The target is a DUF4258 domain-containing protein from Sulfolobaceae.

Target sequence, possibly a single domain: MEVIDVIMNVIVYGSSYLVDRLGFKIRAENADDPLTINFFEKTKADILTEGVSMGRTSHYLKENENAYWIYTVRDNKEELYYINFKAKTAILYILE

Starting nanobody, numbered sequentially along the chain: EVQLVESGGGLVQAGGSLRLSCVASGIDVDDYSLAWYRQPPGNERDWVATIVGSRTEYADSVKGRFTVSRDNAKNTLYLQMNSLEPEDTATYYCWDRINNIWGQGTLVTVSS

Folding the sequences together gives this model.
């Protein structure tokens, strides 16, 4: 399966695609403290500036050969994914 | 299973430097989100630094003085601590966010 196809499915279906279809181990966190919000916003800015647009509300950025960032908006919440395809792990940050 | 072992702590004078190591097994340090926390005597654990991919963040109190890095060949996460202050005295822990695994800690004492 191509990485771009996985990224599209995460944008469309959310984190359940990674867990239920691909068997990823995921940690989801709310970005509700000042430090995590600052990390979220700085990372988002890089993705929007350097990344590839996937439509009106979504961008991805290749981190390295094994890992990608995805920024998207779902159900009026901002979501930031860090996905490692080698380790089959992901971190999801949610900013409301 | 996943294990994290910190080392490199000790007694150092204010203004000095130390490098802490966190040797990992069961995961690759390059592929995981790891963090450094510290627990000052009689206090709660405080966040120090996080690395996710190539991105690092630092607590304001250590920014500019502490640096996180990896050595993939040794599967080790480092915390380089410069310009140490007595307020940096704490037990330092390495944390695997995904598996929620902590190391045993390494004590740093900074004398005035």

All structures and binding effects here are computed rather than measured, and they may be mistaken.

## Variant 1: R55->L

With R55->L in CDR2, the nanobody is expected to be a weaker binder than its parent, the starting design. R55 lies against the target's F39, T43, D46 and W69 and forms a salt bridge with D46. Leucine is shorter and uncharged, so it cannot supply that bridge. The variant has no reliable placement on the target, which leaves the importance of the lost charge an inference. The parent stays.

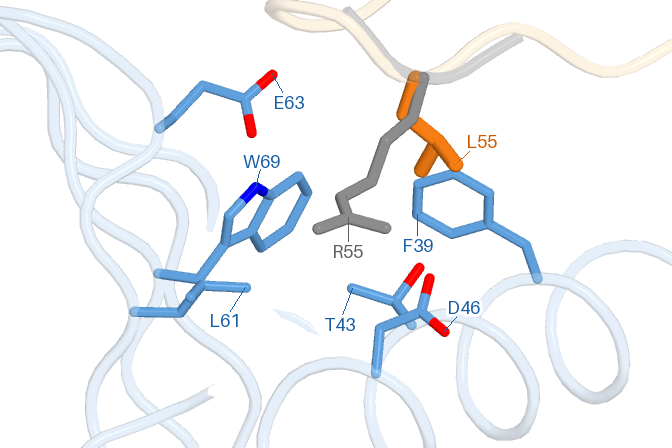
R55->L laid onto the parent's pose near target F39, T43, D46 and W69, with the old side chain gray, the new one orange and target residues blue. Throughout, dashed lines are the polar contacts of just the one model drawn; only those that persist from model to model count as bonds in the text.

## Variant 2: S33->W

The CDR1 swap S33->W is expected to give a weaker binder. The small serine only grazes the target's I91, and with tryptophan in its place the complex cannot be modelled with confidence. There may be too little room for so large a ring. S33 is kept.

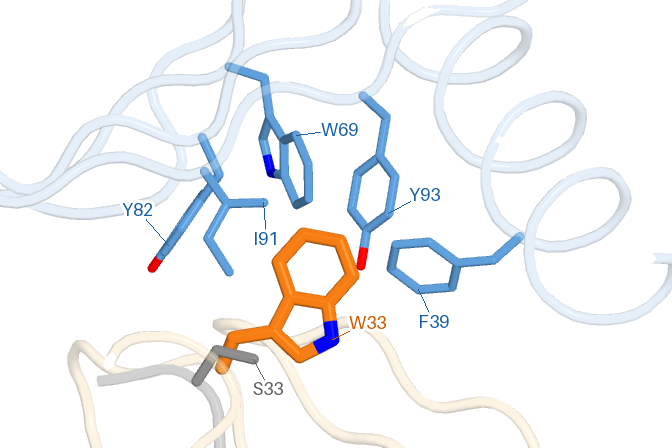
S33->W, with target F39, W69, Y82, I91 and Y93.

## Variant 3: S54->K

A stronger binder is expected from S54->K in CDR2. Serine hydrogen-bonds to the target's E63 through both backbone and side chain. Lysine keeps the backbone bond and rests against E63 in place of the side-chain bond, while the neighboring binder residue R55 loses its packing against target D46. A positive charge near a glutamate may help, although K54 shows no salt bridge. This variant becomes the parent.

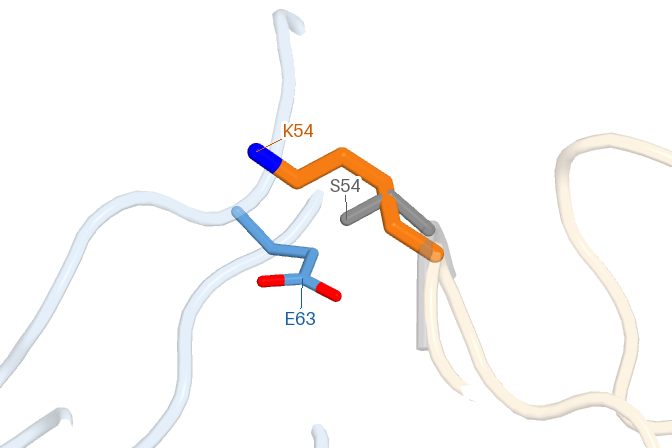
S54->K beside target E63.

## Variant 4: E57->I

E57->I, also in CDR2, is expected to make a much stronger binder. Glutamate lies against the target's F39 and forms a salt bridge with target K42. Isoleucine gives up the bridge and keeps the F39 contact. The likely reason for the gain is that a hydrocarbon suits an aromatic surface better than a carboxylate, which is costly to pull out of water.

Elsewhere, binder S33 settles against target I91, and binder K54 gains a hydrogen bond to the backbone of target E63. Binder R55 loses a salt bridge it has with E63 in the parent, and binder R97 comes close to the like-charged target R27. I57 is carried forward.

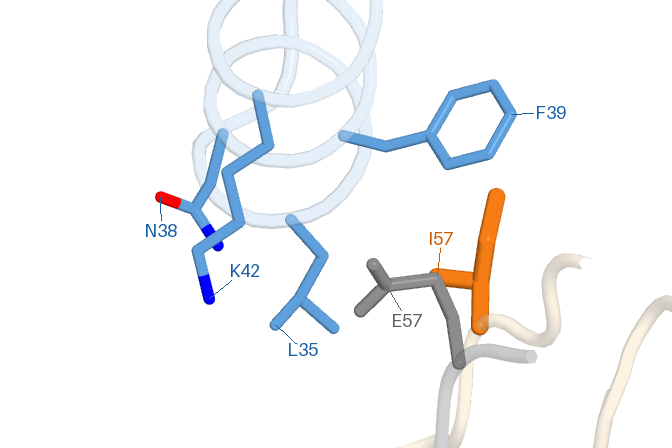
E57->I, with target L35, N38, F39 and K42.

## Variant 5: R55->K and A59->T

Together, R55->K and A59->T are expected to yield a stronger binder. In CDR2, K55 does what arginine does, lying along the target's F39, T43 and W69 and pairing with D46. T59, like alanine, only brushes target L35. In CDR3, W95 now rests against target R27 and R97 gains a hydrogen bond to target Y93, while K54 in CDR2 loses its bond to the backbone of target E63.

Neither swap can be credited alone. Set beside the leucine variant, though, the result suggests that position 55 suits a long, positive side chain. Both swaps enter the parent.

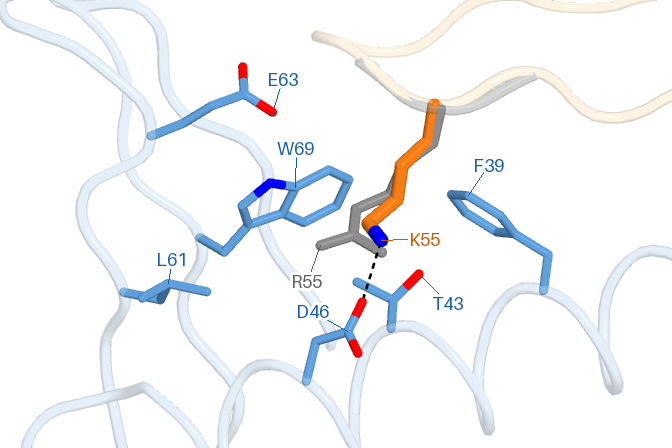
R55->K, with target F39, T43, D46 and W69.

## Variant 6: I98->F

The CDR3 variant I98->F is expected to be about as strong a binder as the parent. Isoleucine sits against the target's strand residues K25, T89 and I91. Phenylalanine keeps these, reaches I26, R27 and A90 too, and makes a backbone hydrogen bond to R27.

The surroundings shift as well. Binder V52 gains contact with target I91 and binder R97 a backbone bond to target R27, but binder S33 and W95 lose their packing against I91 and R27, respectively. The gains and losses may simply cancel. I98 stays.

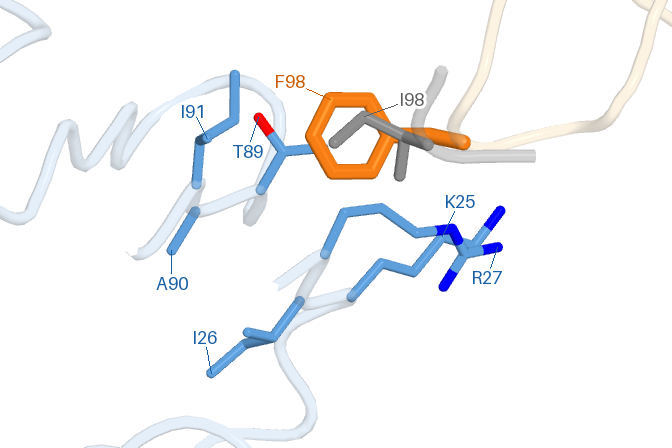
I98->F, with target K25, I26, R27, T89, A90 and I91.

## Variant 7: T59->D and I98->F

Combining T59->D with I98->F is expected to produce a much weaker binder. F98 covers the same broad patch as before, without the backbone bond to target R27. D59, like threonine, hardly reaches target L35. Binder W95 loses contact with R27, and binder R97 loses its hydrogen bond to target Y93.

Since F98 alone is neutral, the drop points to D59 or to the pairing. An added negative charge beside the binder's own D60 may be unfavorable, but the faint contact at 59 explains little. Neither swap is kept.

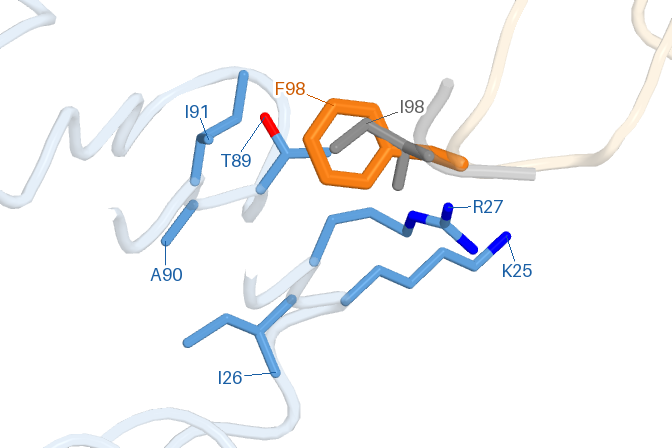
I98->F, with target K25, I26, R27, T89, A90 and I91.

## Variant 8: R97->I

R97->I in CDR3 is expected to leave the nanobody a weaker binder. Arginine forms a salt bridge with the target's E29, hydrogen-bonds to Y93 and lies against R27 despite their shared charge. Isoleucine keeps only the R27 packing, and binder V52 loses contact with target F39. Relief from the charge repulsion apparently does not repay the lost polar bonds when no new contact replaces them. R97 remains.

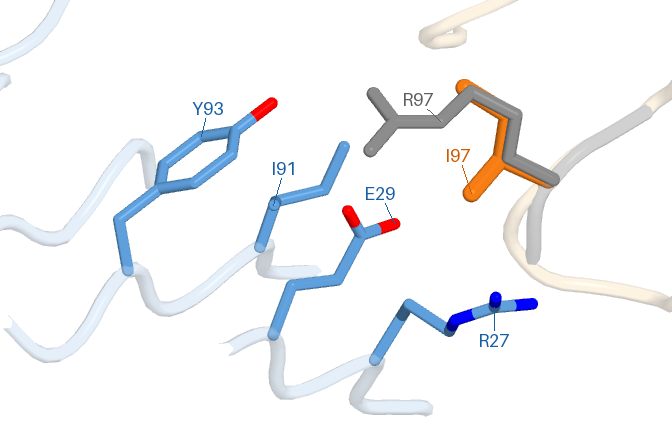
R97->I among target R27, E29, I91 and Y93.

## Variant 9: Y32->H and I57->L

The variant carrying Y32->H and I57->L is expected to be a weaker binder. In CDR1, tyrosine rests on the target's A87 and T89, which the smaller histidine only skims. In CDR2, leucine still meets target F39, but the nearby binder residue V52 no longer does. Thinner packing at either site could be responsible, and the two swaps cannot be separated here. The parent is unchanged.

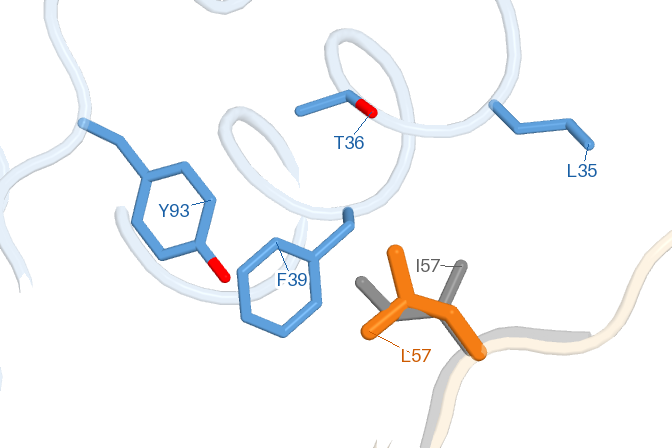
I57->L, with target L35, T36, F39 and Y93.

## Variant 10: R97->L

With R97->L, the nanobody is expected to be neither a stronger nor a weaker binder. Leucine gives up the bonds to target E29 and Y93 and removes the repulsion with R27, as isoleucine does, but it lies against I91 as well as R27. Binder V52 trades target F39 for I91, and binder D31 gains a backbone hydrogen bond to target N84 and packing against K86.

These additions may offset the lost polar bonds, which would explain why two such similar side chains fare differently. The parent keeps R97.

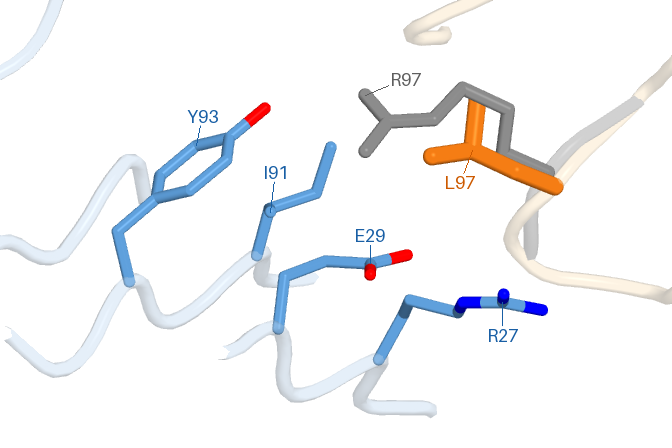
R97->L among target R27, E29, I91 and Y93.

## Variant 11: R97->N

A weaker binder is expected when the swap is R97->N. Asparagine stays against the target's R27 and hydrogen-bonds to E29, but the salt bridge and the bond to Y93 are gone. Binder W95 also comes away from R27. A short, neutral amide seems to offer neither arginine's reach and charge nor leucine's packing against target I91. The swap is dropped.

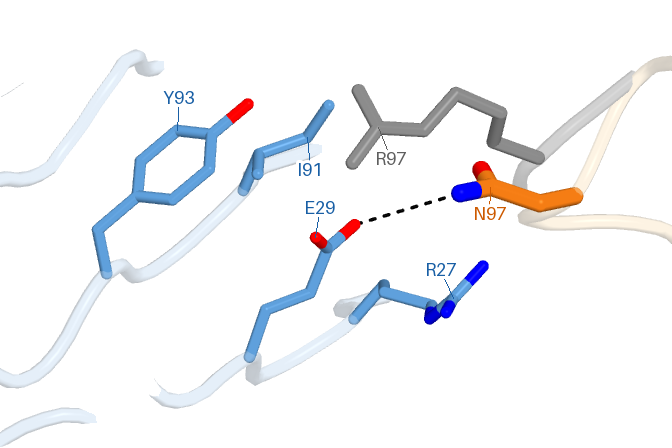
R97->N among target R27, E29, I91 and Y93.

## Variant 12: I98->Q

I98->Q is expected to make a much weaker binder. The parent's isoleucine fits against the target's I91, T89 and K25, residues that all offer some hydrocarbon surface. With glutamine, no dependable binding arrangement emerges. Given that phenylalanine is tolerated, this patch probably needs a nonpolar partner. I98 is retained.

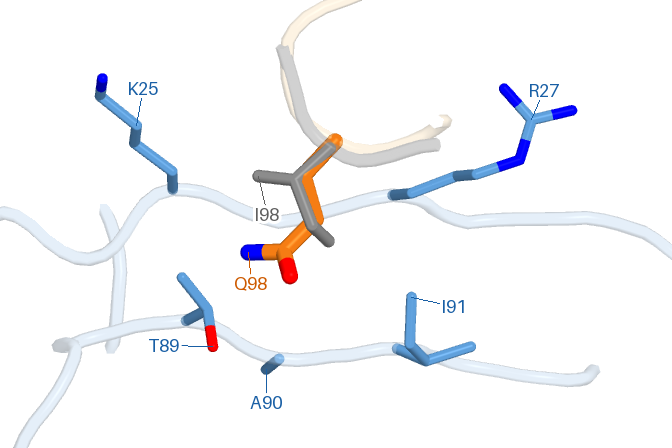
I98->Q laid onto the parent's pose, with target K25, R27, T89, A90 and I91.

## Variant 13: D28->A and I57->L

Pairing D28->A in CDR1 with I57->L in CDR2 is expected to give a weaker binder. D28 forms a salt bridge with K86 in a target loop, whereas alanine makes no lasting contact. L57 keeps target F39, and binder V52 again loses it. Binder R97 exchanges its packing against target R27 for a backbone hydrogen bond.

Both variants containing L57 fall behind, but each includes another swap that removes contact, so leucine cannot be singled out. Neither swap goes forward.

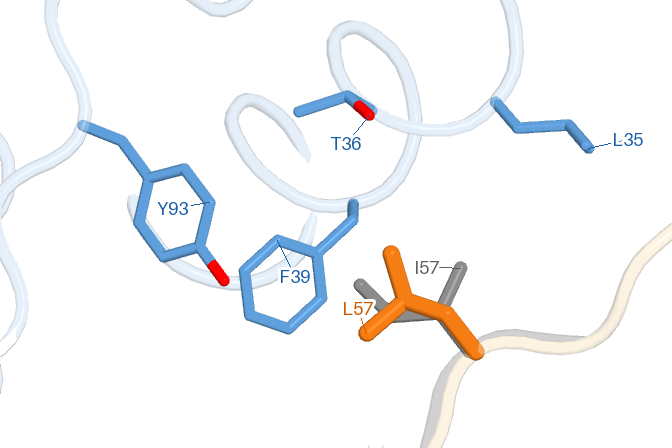
I57->L, with target L35, T36, F39 and Y93.

## Variant 14: T59->K

The T59->K variant is expected to be an equally strong binder. Threonine and lysine both make only glancing contact with the target's L35, and nothing else changes at the interface. This edge of CDR2 seems to have room for a long, positive side chain without gaining from it. T59 stays.

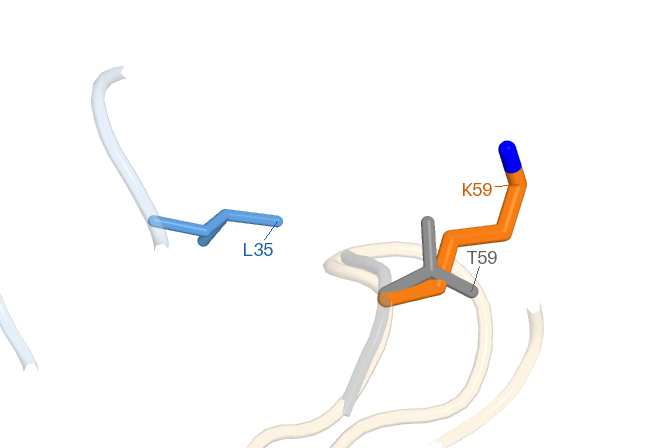
T59->K near target L35.

## Variant 15: I98->D

With I98->D, the nanobody is expected to be a much weaker binder. Isoleucine's packing against target K25, T89 and I91 is at stake again, and the aspartate variant cannot be positioned on the target with any certainty. Although K25 and R27 make this part of the target look welcoming to an acid, aspartate fares as poorly as glutamine. Nonpolar packing appears to matter more here than opposite charge. The parent stands.

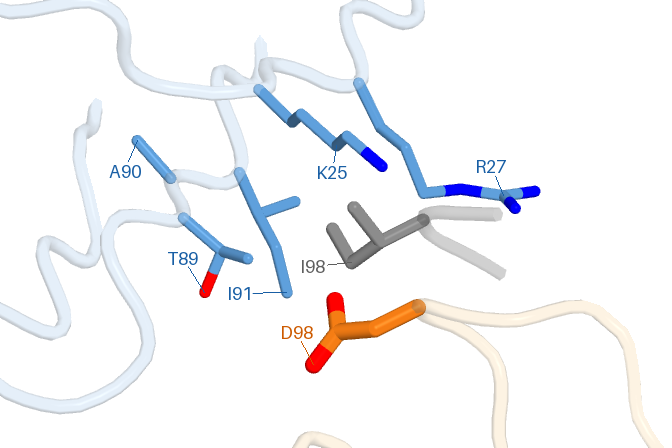
I98->D laid onto the parent's pose, with target K25, R27, T89, A90 and I91.

## Variant 16: I57->F and R97->H

A much weaker binder is expected from I57->F together with R97->H. In CDR2, phenylalanine still meets the target's F39, but the framework residue D60 loses contact with target L35. In CDR3, histidine lies against target R27, E29 and I91 and hydrogen-bonds to E29, without arginine's salt bridge or its bond to Y93.

The bulkier ring at 57 may crowd the target helix, or the lost charge at 97 may matter. The contacts do not settle which, and both swaps are discarded.

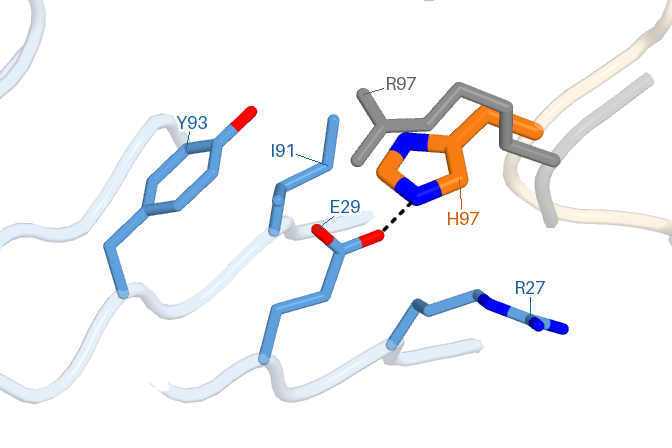
R97->H among target R27, E29, I91 and Y93.

## Variant 17: G53->N and Y58->V

The CDR2 swaps G53->N and Y58->V are expected to result in a much weaker binder. In the parent, G53 only lightly touches the target's E63 and Y82, and Y58 grazes L35. The variant has no trustworthy fit to the target. Glycine may permit a tight turn or close approach, and tyrosine may support the nanobody's own fold, but either explanation is conjecture. The parent keeps both residues.

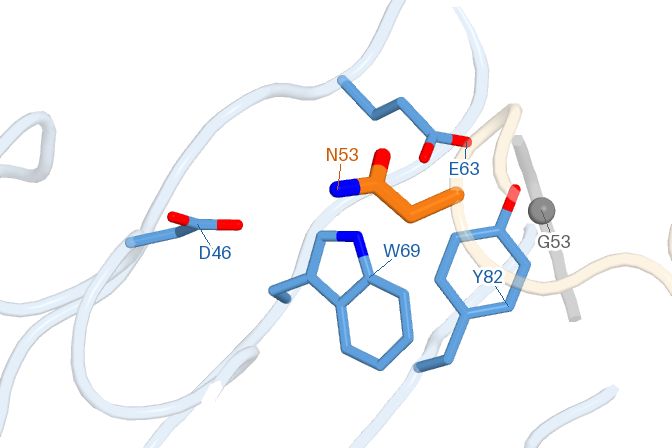
G53->N laid onto the parent's pose, with target D46, E63, W69 and Y82.

## Variant 18: S33->E and K54->N

S33->E in CDR1 and K54->N in CDR2 are together expected to make a much weaker binder. The direct contacts hardly change: E33 rests against the target's I91, and N54 keeps both the backbone hydrogen bond and the packing with target E63. Binder D60 loses target L35, and binder W95 loses target R27.

A carboxylate against nonpolar I91 could be costly, as could removing the positive charge near E63, but the two effects cannot be told apart. Neither swap is kept.

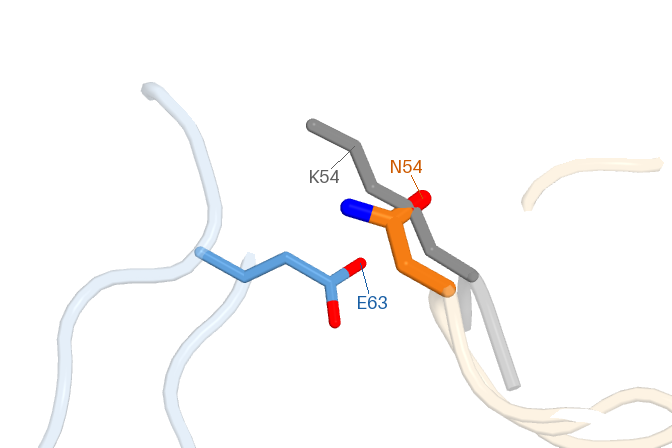
K54->N beside target E63.

## Final design

The best design is variant 5, which carries S54->K, R55->K, E57->I and A59->T. It is expected to be a much stronger binder than the starting nanobody, and its interface is modelled with confidence.

Final sequence: EVQLVESGGGLVQAGGSLRLSCVASGIDVDDYSLAWYRQPPGNERDWVATIVGKKTIYTDSVKGRFTVSRDNAKNTLYLQMNSLEPEDTATYYCWDRINNIWGQGTLVTVSS

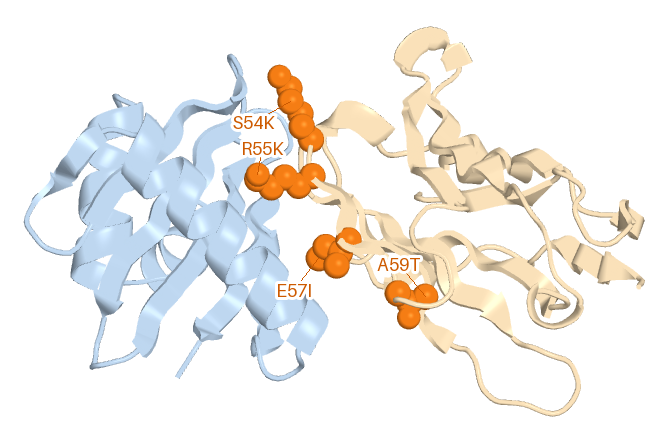
The whole final complex, with the target pale blue, the binder pale orange and the side chains that differ from the start as orange spheres.

## What the predictions favor

The predictions favor nonpolar side chains against two patches of the target. Around target F39, the binder uses V52 and I57, and replacing glutamate with isoleucine at 57 brings the largest predicted gain despite costing a salt bridge. Against target K25, T89 and I91, binder position 98 accepts isoleucine or phenylalanine, while glutamine and aspartate are strongly disfavored.

Near the target's acidic residues, long, positive side chains are favored: lysine at binder position 54 beside E63, and lysine or arginine at 55 to pair with D46. At 97, arginine reaches target E29 and Y93. Leucine matches it, perhaps through extra packing, whereas isoleucine and asparagine fall short.

In CDR1, D28 and D31 pair with target K86, and Y32 covers target A87 and T89. They are reasonable to keep, although none is tested alone. Binder position 33 appears best left as a small serine, and 59 accepts threonine or lysine. The predictions argue against tryptophan at 33, leucine at 55 and probably aspartate at 59. With less certainty, since the evidence comes from paired swaps, they also argue against an acid at 33, other hydrophobic shapes at 57, and changes to G53 or Y58.